Nanobody substitutions against small ribosomal subunit protein uS19

The surface of uS19 covered by this nanobody combines short helices, strand edges and loops, with acidic side chains lying beside small nonpolar patches.

Target sequence: MGRSSKKGPYIDPKLKKKIDELNRTGERRVIRTWARDCTIFPEMVGHTIAVHDGRRHVPIYITEQMVGHKLGEFAPTRTYRGHGKDAERTTRRR

Starting nanobody: QVQLVESGGGLVQAGASLRLSCAASGSSSRITIVWGGWYRQAPGKQRELVAAIYSRLGYTNYADSVKGRFTISRDRAKNMVYLQMNSLKPEDTAVYYCNFRFSRGFTGFQSWGQGTQVTVSS

Here is the predicted structure of the unmutated complex.
């Protein structure tokens, strides 16, 4: 795999700029992003970031234990629709 | 409900020091402090971050205007955050607010203190 991609430690510049501005002012608002590959960095802690899962932006509150993980890890894209008995029960009427 | 109380403000002359304290009370064992910060607001200006500390790792961040003069620290066991302010200047005159950000599982909230006045005379 290509090491030149830097996919593992990717920091999205637009997201970082927004985080830095909100931290400077103390203003709180939900930040929407598509940057699922963005590594969670310490300055994000305490913000709510809504990460796109392929259908909607899923709000995620960032905690210290999440630092170093990717945003997309907390907005899964395909775990649900094909597995649950809830989906089967919905189609069966009861 | 978590309440924040600031203390340690006052009137001092330029060059003096003050130490601000912020205490959090009312928290439960399921609520974790993830971020502690001091903000200040001077009359007619926007509130600005002065210093922040990330609770578990102790990583700190400072506004450029206070680097080398102010030190943020915390006591995690007591849910306290401190701001040591040295070499105070008239430009540091403001109401200082503490702000904690908390987590509960994958949700969270923040609280603000009521503020403590710091006045630095020339």
């Amino acid at each position: 795999m290509g090491r030149s991609s830097k996919k593992g430690p990717y920091i999205d510049p637009k997201l970082k700029k927004k985080i830095d501005e909100l931290n400077r002012t103390g203003e709180r608002r939900v930040i929407r992003t598509w940057a699922r590959d963005c590594t969670i960095f310490p300055e994000m802690v305490g913000h709510t970031i809504a990460v796109h899962d392929g259908r909607r932006h899923v709000p995620i509150y960032i905690t210290e234990q999440m630092v170093g993980h990717k945003l997309g890890e907390f907005a899964p894209t395909r775990t649900y629709r094909g597995h649950g008995k809830d989906a089967e029960r919905t189609t069966r009427r009861r | 409900q978590v309440q924040l109380v600031e203390s340690g403000g006052g009137l001092v002359q330029a060059g003096a020091s003050l130490r601000l304290s912020c205490a959090a009370s009312g928290s439960s064992s399921r609520i974790t402090i993830v971020w502690g910060g001091w903000y200040r607001q001077a009359p007619g200006k926007q509130r600005e971050l002065v210093a922040a500390i990330y609770s578990r790792l102790g990583y700190t961040n400072y506004a450029d205007s206070v680097k080398g003069r102010f030190t943020i620290s915390r006591d995690r066991a007591k849910n306290m955050v401190y701001l040591q302010m040295n070499s105070l200047k008239p430009e540091d005159t403001a109401v200082y607010y503490c702000n904690f950000r908390f987590s509960r599982g994958f949700t969270g909230f923040q609280s603000w203190g009521q503020g403590t006045q710091v006045t630095v005379s020339s």

Numbering is sequential along each chain, without an antibody scheme. Initially, the binder's framework lay against target residues N23 to G26, CDR2 covered P42, E43 and E64, CDR1 touched V45, and CDR3 reached N23, R28, G46, H47 and Y61. All structures and binding effects here were computed, and experiments would be needed to confirm them. Each design was made from, and compared with, the best design so far, and every substitution was in the binder.

1. R101L+F106K changed CDR3, where R101 hydrogen-bonded to target N23 and H47 and rested on G46, while F106 grazed target Y61. The pair was predicted to diminish binding and was dropped. No reliable complex emerged, so the cost could not be assigned to either substitution.

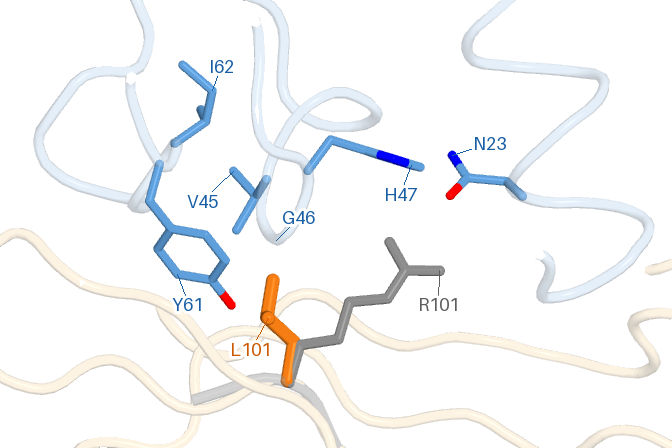
R101L overlaid on the earlier complex near target N23, G46 and H47, with old side chains gray, new ones orange and target residues blue. Each close-up shows one of several predicted models, with close polar atoms joined by dashes; the text counts only contacts that most of the models share.

2. I33M+Y54R+R56L altered CDR1 and CDR2. I33 had no steady contact, Y54 lay against target P42, E43 and V45, and R56 hydrogen-bonded with target E64. This design ranked lower and was discarded. Its placement was uncertain, though losing a ring from the proline and valine patch may have contributed.

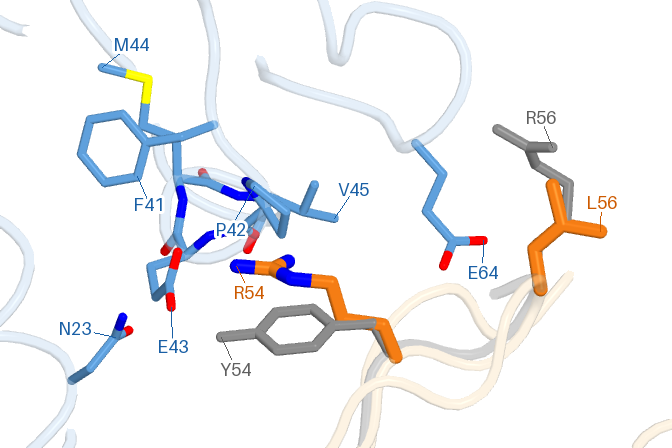
Y54R and R56L overlaid on the earlier complex beside target P42, E43, V45 and E64.

3. F102Y+F106G replaced CDR3 phenylalanines: F102 bonded through its backbone to target Y61, which F106 only brushed. Predicted binding was about the same, and neither was kept. Y102 only skimmed Y61 and G106 made no steady contact, but binder L57 gained contact with target E64, and R101 with target H47, perhaps compensating.

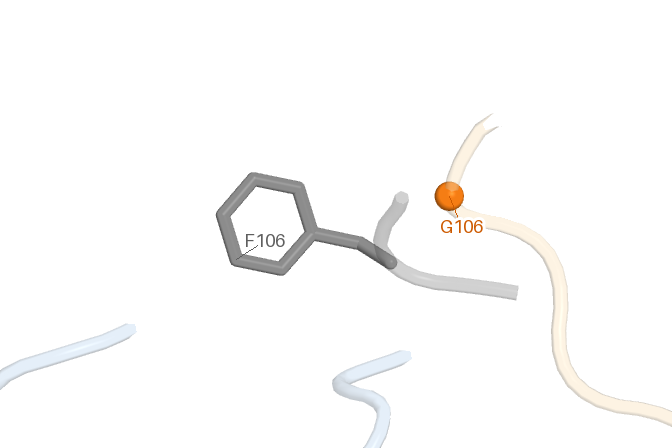
F106G, with the old binder overlaid on the new complex and no target residue near enough to draw.

4. S55A+F102A changed residues whose backbones hydrogen-bonded to the target, S55 in CDR2 to E64 and F102 to Y61. The ranking hardly moved, so the starting design stayed. A102 kept its bond, suggesting that the ring was dispensable. A55 only grazed E64, which bonded to the backbone of binder L57 instead.

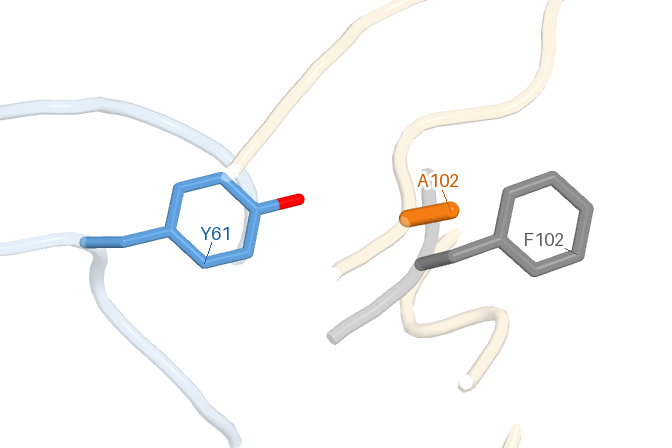
F102A beside target Y61.

5. R101Y put an aromatic ring in place of the arginine that reached target N23, G46 and H47. It was expected to hurt binding and was not retained. With no dependable complex to inspect, one could only infer that tyrosine suited this spot poorly.

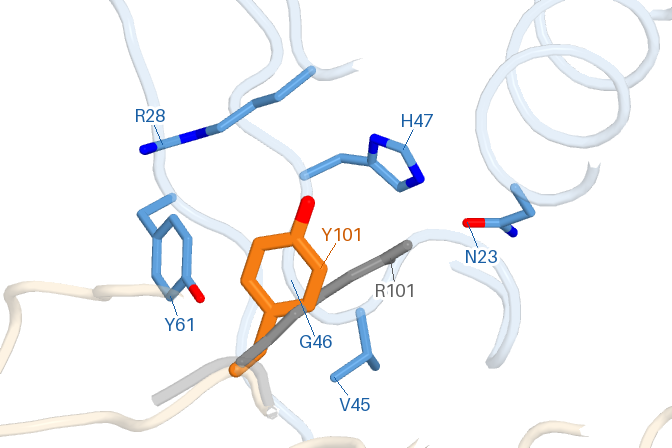
R101Y overlaid on the earlier complex among target N23, V45, G46 and H47.

6. I33F+R101L changed a CDR1 residue without steady contacts and the arginine bonded to target N23 and H47. The combination was predicted to improve binding and became the best design so far. L101 settled against target V45 and G46, while F33 made no steady contact. Binder W35 gained contacts with target P42 and E43, and R56 lost its backbone bond to target E64. Leucine plausibly suited the nonpolar patch, but its different fate in design 1 suggested that accompanying substitutions mattered.

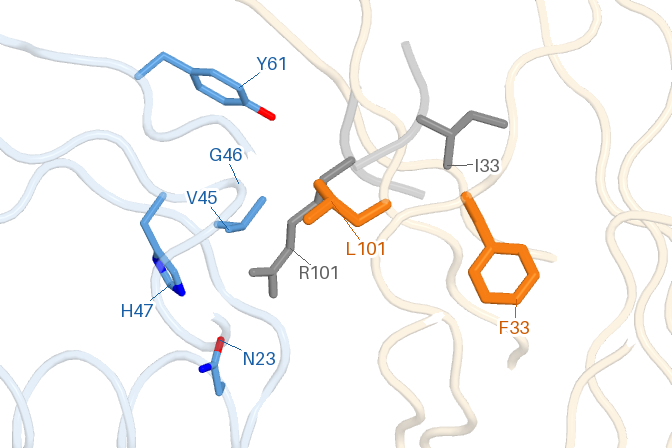
R101L and I33F, with target N23, V45, G46 and H47.

7. W35R replaced the CDR1 tryptophan that touched target P42 and E43 and bonded to the P42 backbone. Little change in binding was predicted, and design 6 remained the best design so far. R35 hydrogen-bonded to target N23. Binder S55 and R56 gained backbone bonds to target E64, while Y54 left E64 and R56 lost its salt bridge there, apparently an even trade.

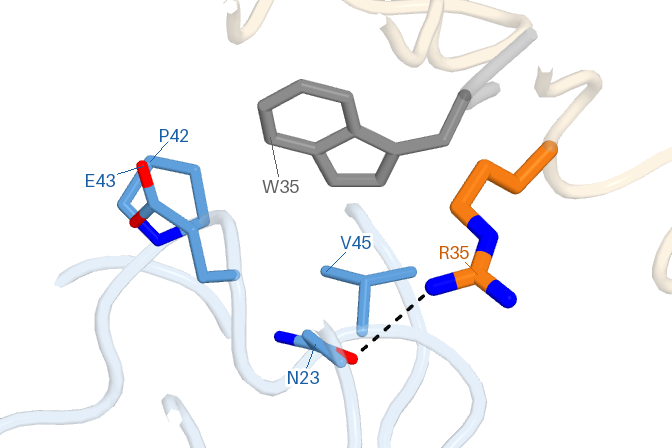
W35R near target N23, P42 and E43.

8. F33I+W35R+F106G restored I33, replaced the tryptophan on target P42 and E43, and removed a ring that grazed target Y61 and T63. This design ranked higher and was carried forward. The binder shifted, with R35 bonding to target N23 and the backbones of R56 and L57 to target E64, at the expense of the R56 salt bridge. W35R alone had been neutral, so the gain probably needed the other substitutions, although neither made substantial contact.

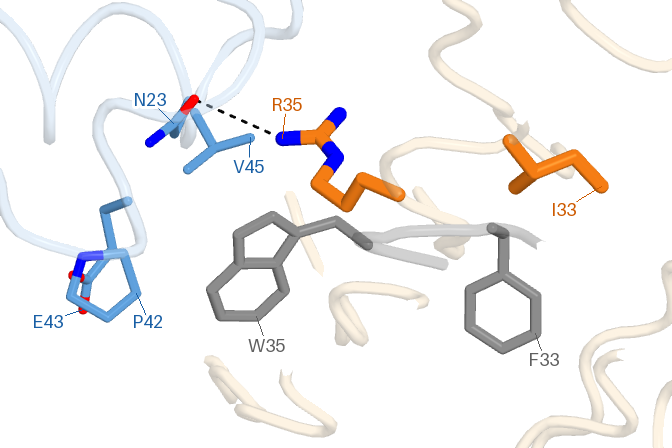
W35R and F33I, with target N23, P42, E43 and V45.

9. Y54W+L57F enlarged CDR2 residues. Y54 rested on target P42 and V45, while L57 touched target P42 and E64 and bonded to E64 through its backbone. The pair was predicted to impair binding, leaving design 8 in place. W54 reached target N23, P42 and E43, but F57 touched only V67. The extra bulk may have pulled the loop out of register with E64.

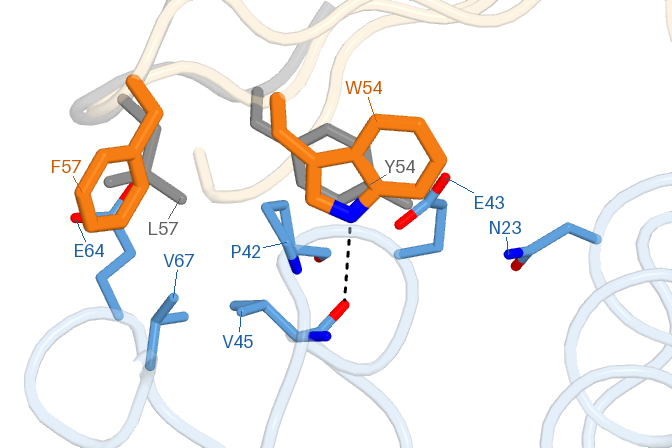
Y54W and L57F among target N23, P42, E43, E64 and V67.

10. R56Y+S103N+G108P spanned CDR2 and CDR3. R56 touched target E64 and Q65, with a backbone bond to E64; S103 rested on target Y61; and G108 brushed target R28 and Y61. Together they were predicted to boost binding, and all were kept. Y56 preserved the backbone bond and lay across P42, E64 and V67, N103 stayed on Y61, and P108 pressed against R28 and Y61. Broader nonpolar contact and a stiffer CDR3 may have outweighed the hydrogen bonds lost by binder R35 and L57.

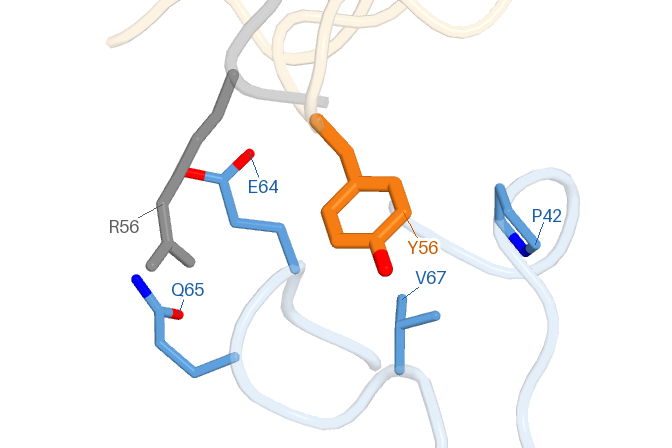
R56Y beside target P42, E64, Q65 and V67.

11. R35L+Y56D+G106E replaced R35, which now only skimmed target N23, Y56, which covered target P42, E64 and V67, and G106, which grazed target Y61. The design ranked far lower and was dropped. No trustworthy complex was obtained. Aspartate would remove the ring and put negative charge beside E64, a plausible but unisolated cause.

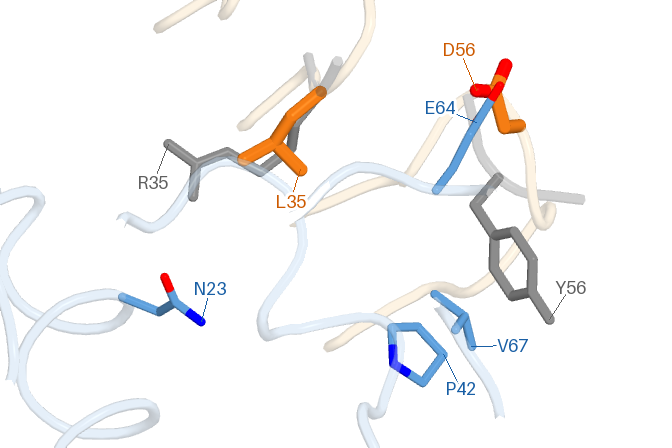
Y56D and R35L overlaid on the earlier complex near target N23, P42, E64 and V67.

12. Y59H changed a CDR2 residue that touched target P42 and E43 and hydrogen-bonded to E43. This substitution was expected to help and was adopted. H59 kept the same contacts, and binder S55 gained a hydrogen bond to target E64. The smaller ring perhaps let the loop sit more closely.

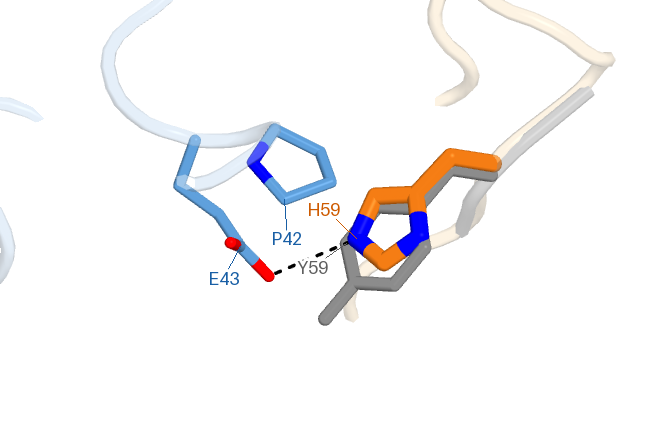
Y59H against target P42 and E43.

13. H59Y+L101R restored starting residues where H59 met target P42 and E43 and L101 lay on target R28 and G46. A large loss of binding was predicted, so design 12 stood. Y59 kept the histidine's contacts, and R101 regained hydrogen bonds to target N23 and H47 but left R28 and G46. Undoing Y59H probably explained part of the loss, and positive charge near R28 may have added to it.

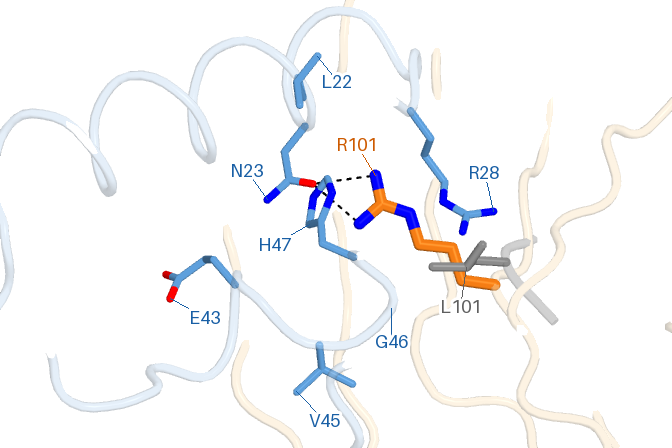
L101R among target N23, R28, G46 and H47.

14. S55H+G58D changed CDR2, where S55 hydrogen-bonded to target E64 and G58 had no steady contact. The pair ranked higher and became the best design so far. H55 both bonded to E64 and lay against it, while D58 made no steady contact. Histidine's added surface was a likely reason, though an indirect effect of D58 remained possible.

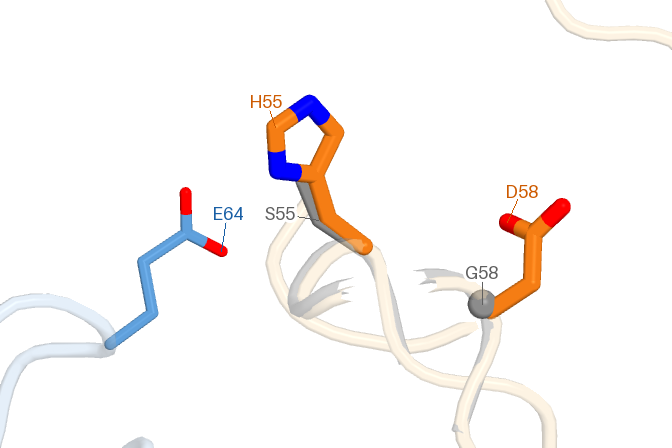
S55H and G58D, with target E64.

15. H55S+Y56K removed the histidine on target E64 and the tyrosine spanning target P42, E64 and V67. These were predicted to diminish binding sharply and were not kept. S55 only brushed E64. K56 held the backbone bond and touched E64 but lost P42 and V67, suggesting that opposite charge was a poor replacement for the rings' coverage.

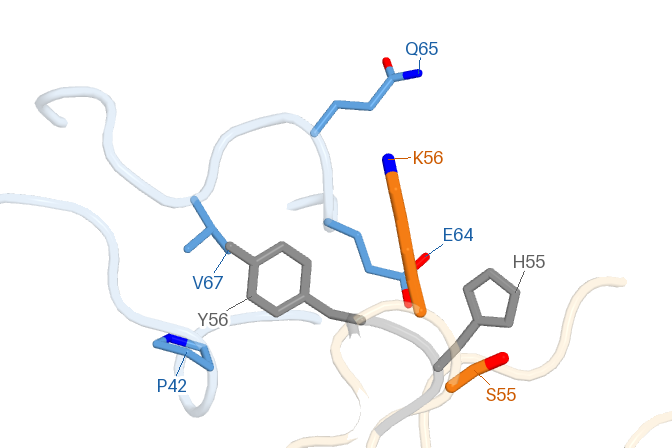
Y56K and H55S near target P42, E64 and V67.

16. L101I+P108Q altered CDR3, where L101 touched target R28 and G46 and P108 rested on target Y61. The design ranked far lower and was set aside. Q108 touched and hydrogen-bonded to Y61, yet I101 had no steady contact, binder N103 left Y61, and binder Q110 lost its bond to target G26. Isoleucine's branching near the backbone, or the loss of proline's rigidity, may have unsettled the loop.

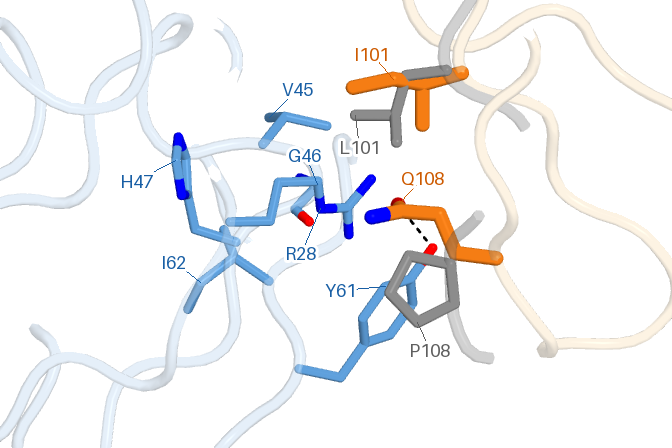
P108Q and L101I near target R28, G46 and Y61.

17. Y56K+L101F+Q110I replaced Y56 on target P42, E64 and V67, L101 on target R28 and G46, and Q110, which touched target R28 and bonded to the G26 backbone. The combination was expected to hurt binding greatly and was discarded. K56 touched only E64, F101 only G46 and I110 only R28, while binder H55 lost E64. Weaker anchoring of both loops probably outweighed new contacts with target N23 and P42.

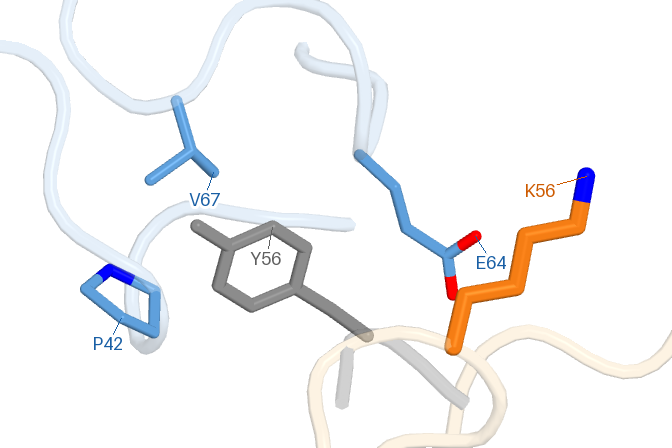
Y56K beside target P42, E64 and V67.

Design 14 was the overall best, ranking far higher than the start with a confidently predicted interface. It carried W35R+S55H+Y56's parent substitution R56Y+G58D+Y59H+R101L+S103N+F106G+G108P.

Final nanobody: QVQLVESGGGLVQAGASLRLSCAASGSSSRITIVRGGWYRQAPGKQRELVAAIYHYLDHTNYADSVKGRFTISRDRAKNMVYLQMNSLKPEDTAVYYCNFLFNRGGTPFQSWGQGTQVTVSS

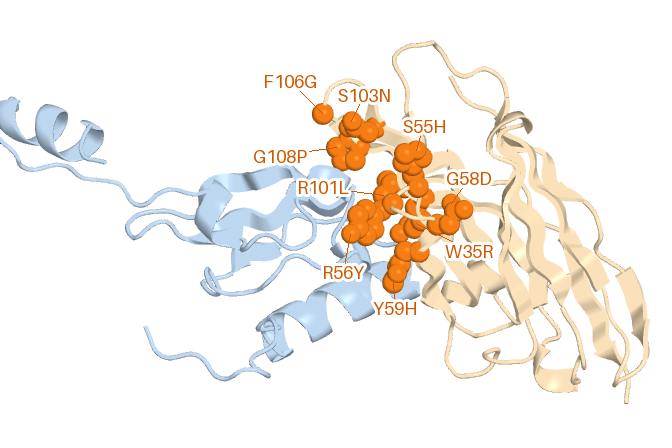
The final complex, with the target pale blue, the binder pale orange and side chains differing from the start as orange spheres.

For this target, the predictions favored CDR2 rings that cover the surface while keeping hydrogen bonds: histidine at 55 against target E64, tyrosine at 56 across target P42, E64 and V67, and histidine at 59 on target P42 and E43, alongside binder Y54. In CDR3 they favored leucine at 101 against target R28 and G46, asparagine at 103 and proline at 108 on target Y61, and glutamine at 110 for the target G26 backbone. Binder V34 on target V45, and framework Y39, L49 and W112 along target N23 to G26, were never varied but contributed contacts in both the starting and final models.

The predictions argued against lysine or aspartate at 56, extra bulk at 54 and 57 together, and replacing L101 with arginine, isoleucine or an aromatic residue. Apart from Y59H, these preferences rested mostly on combined substitutions, making individual contributions uncertain. Overall, close fit and preserved backbone bonds appeared to matter more than adding charge opposite the target's glutamates.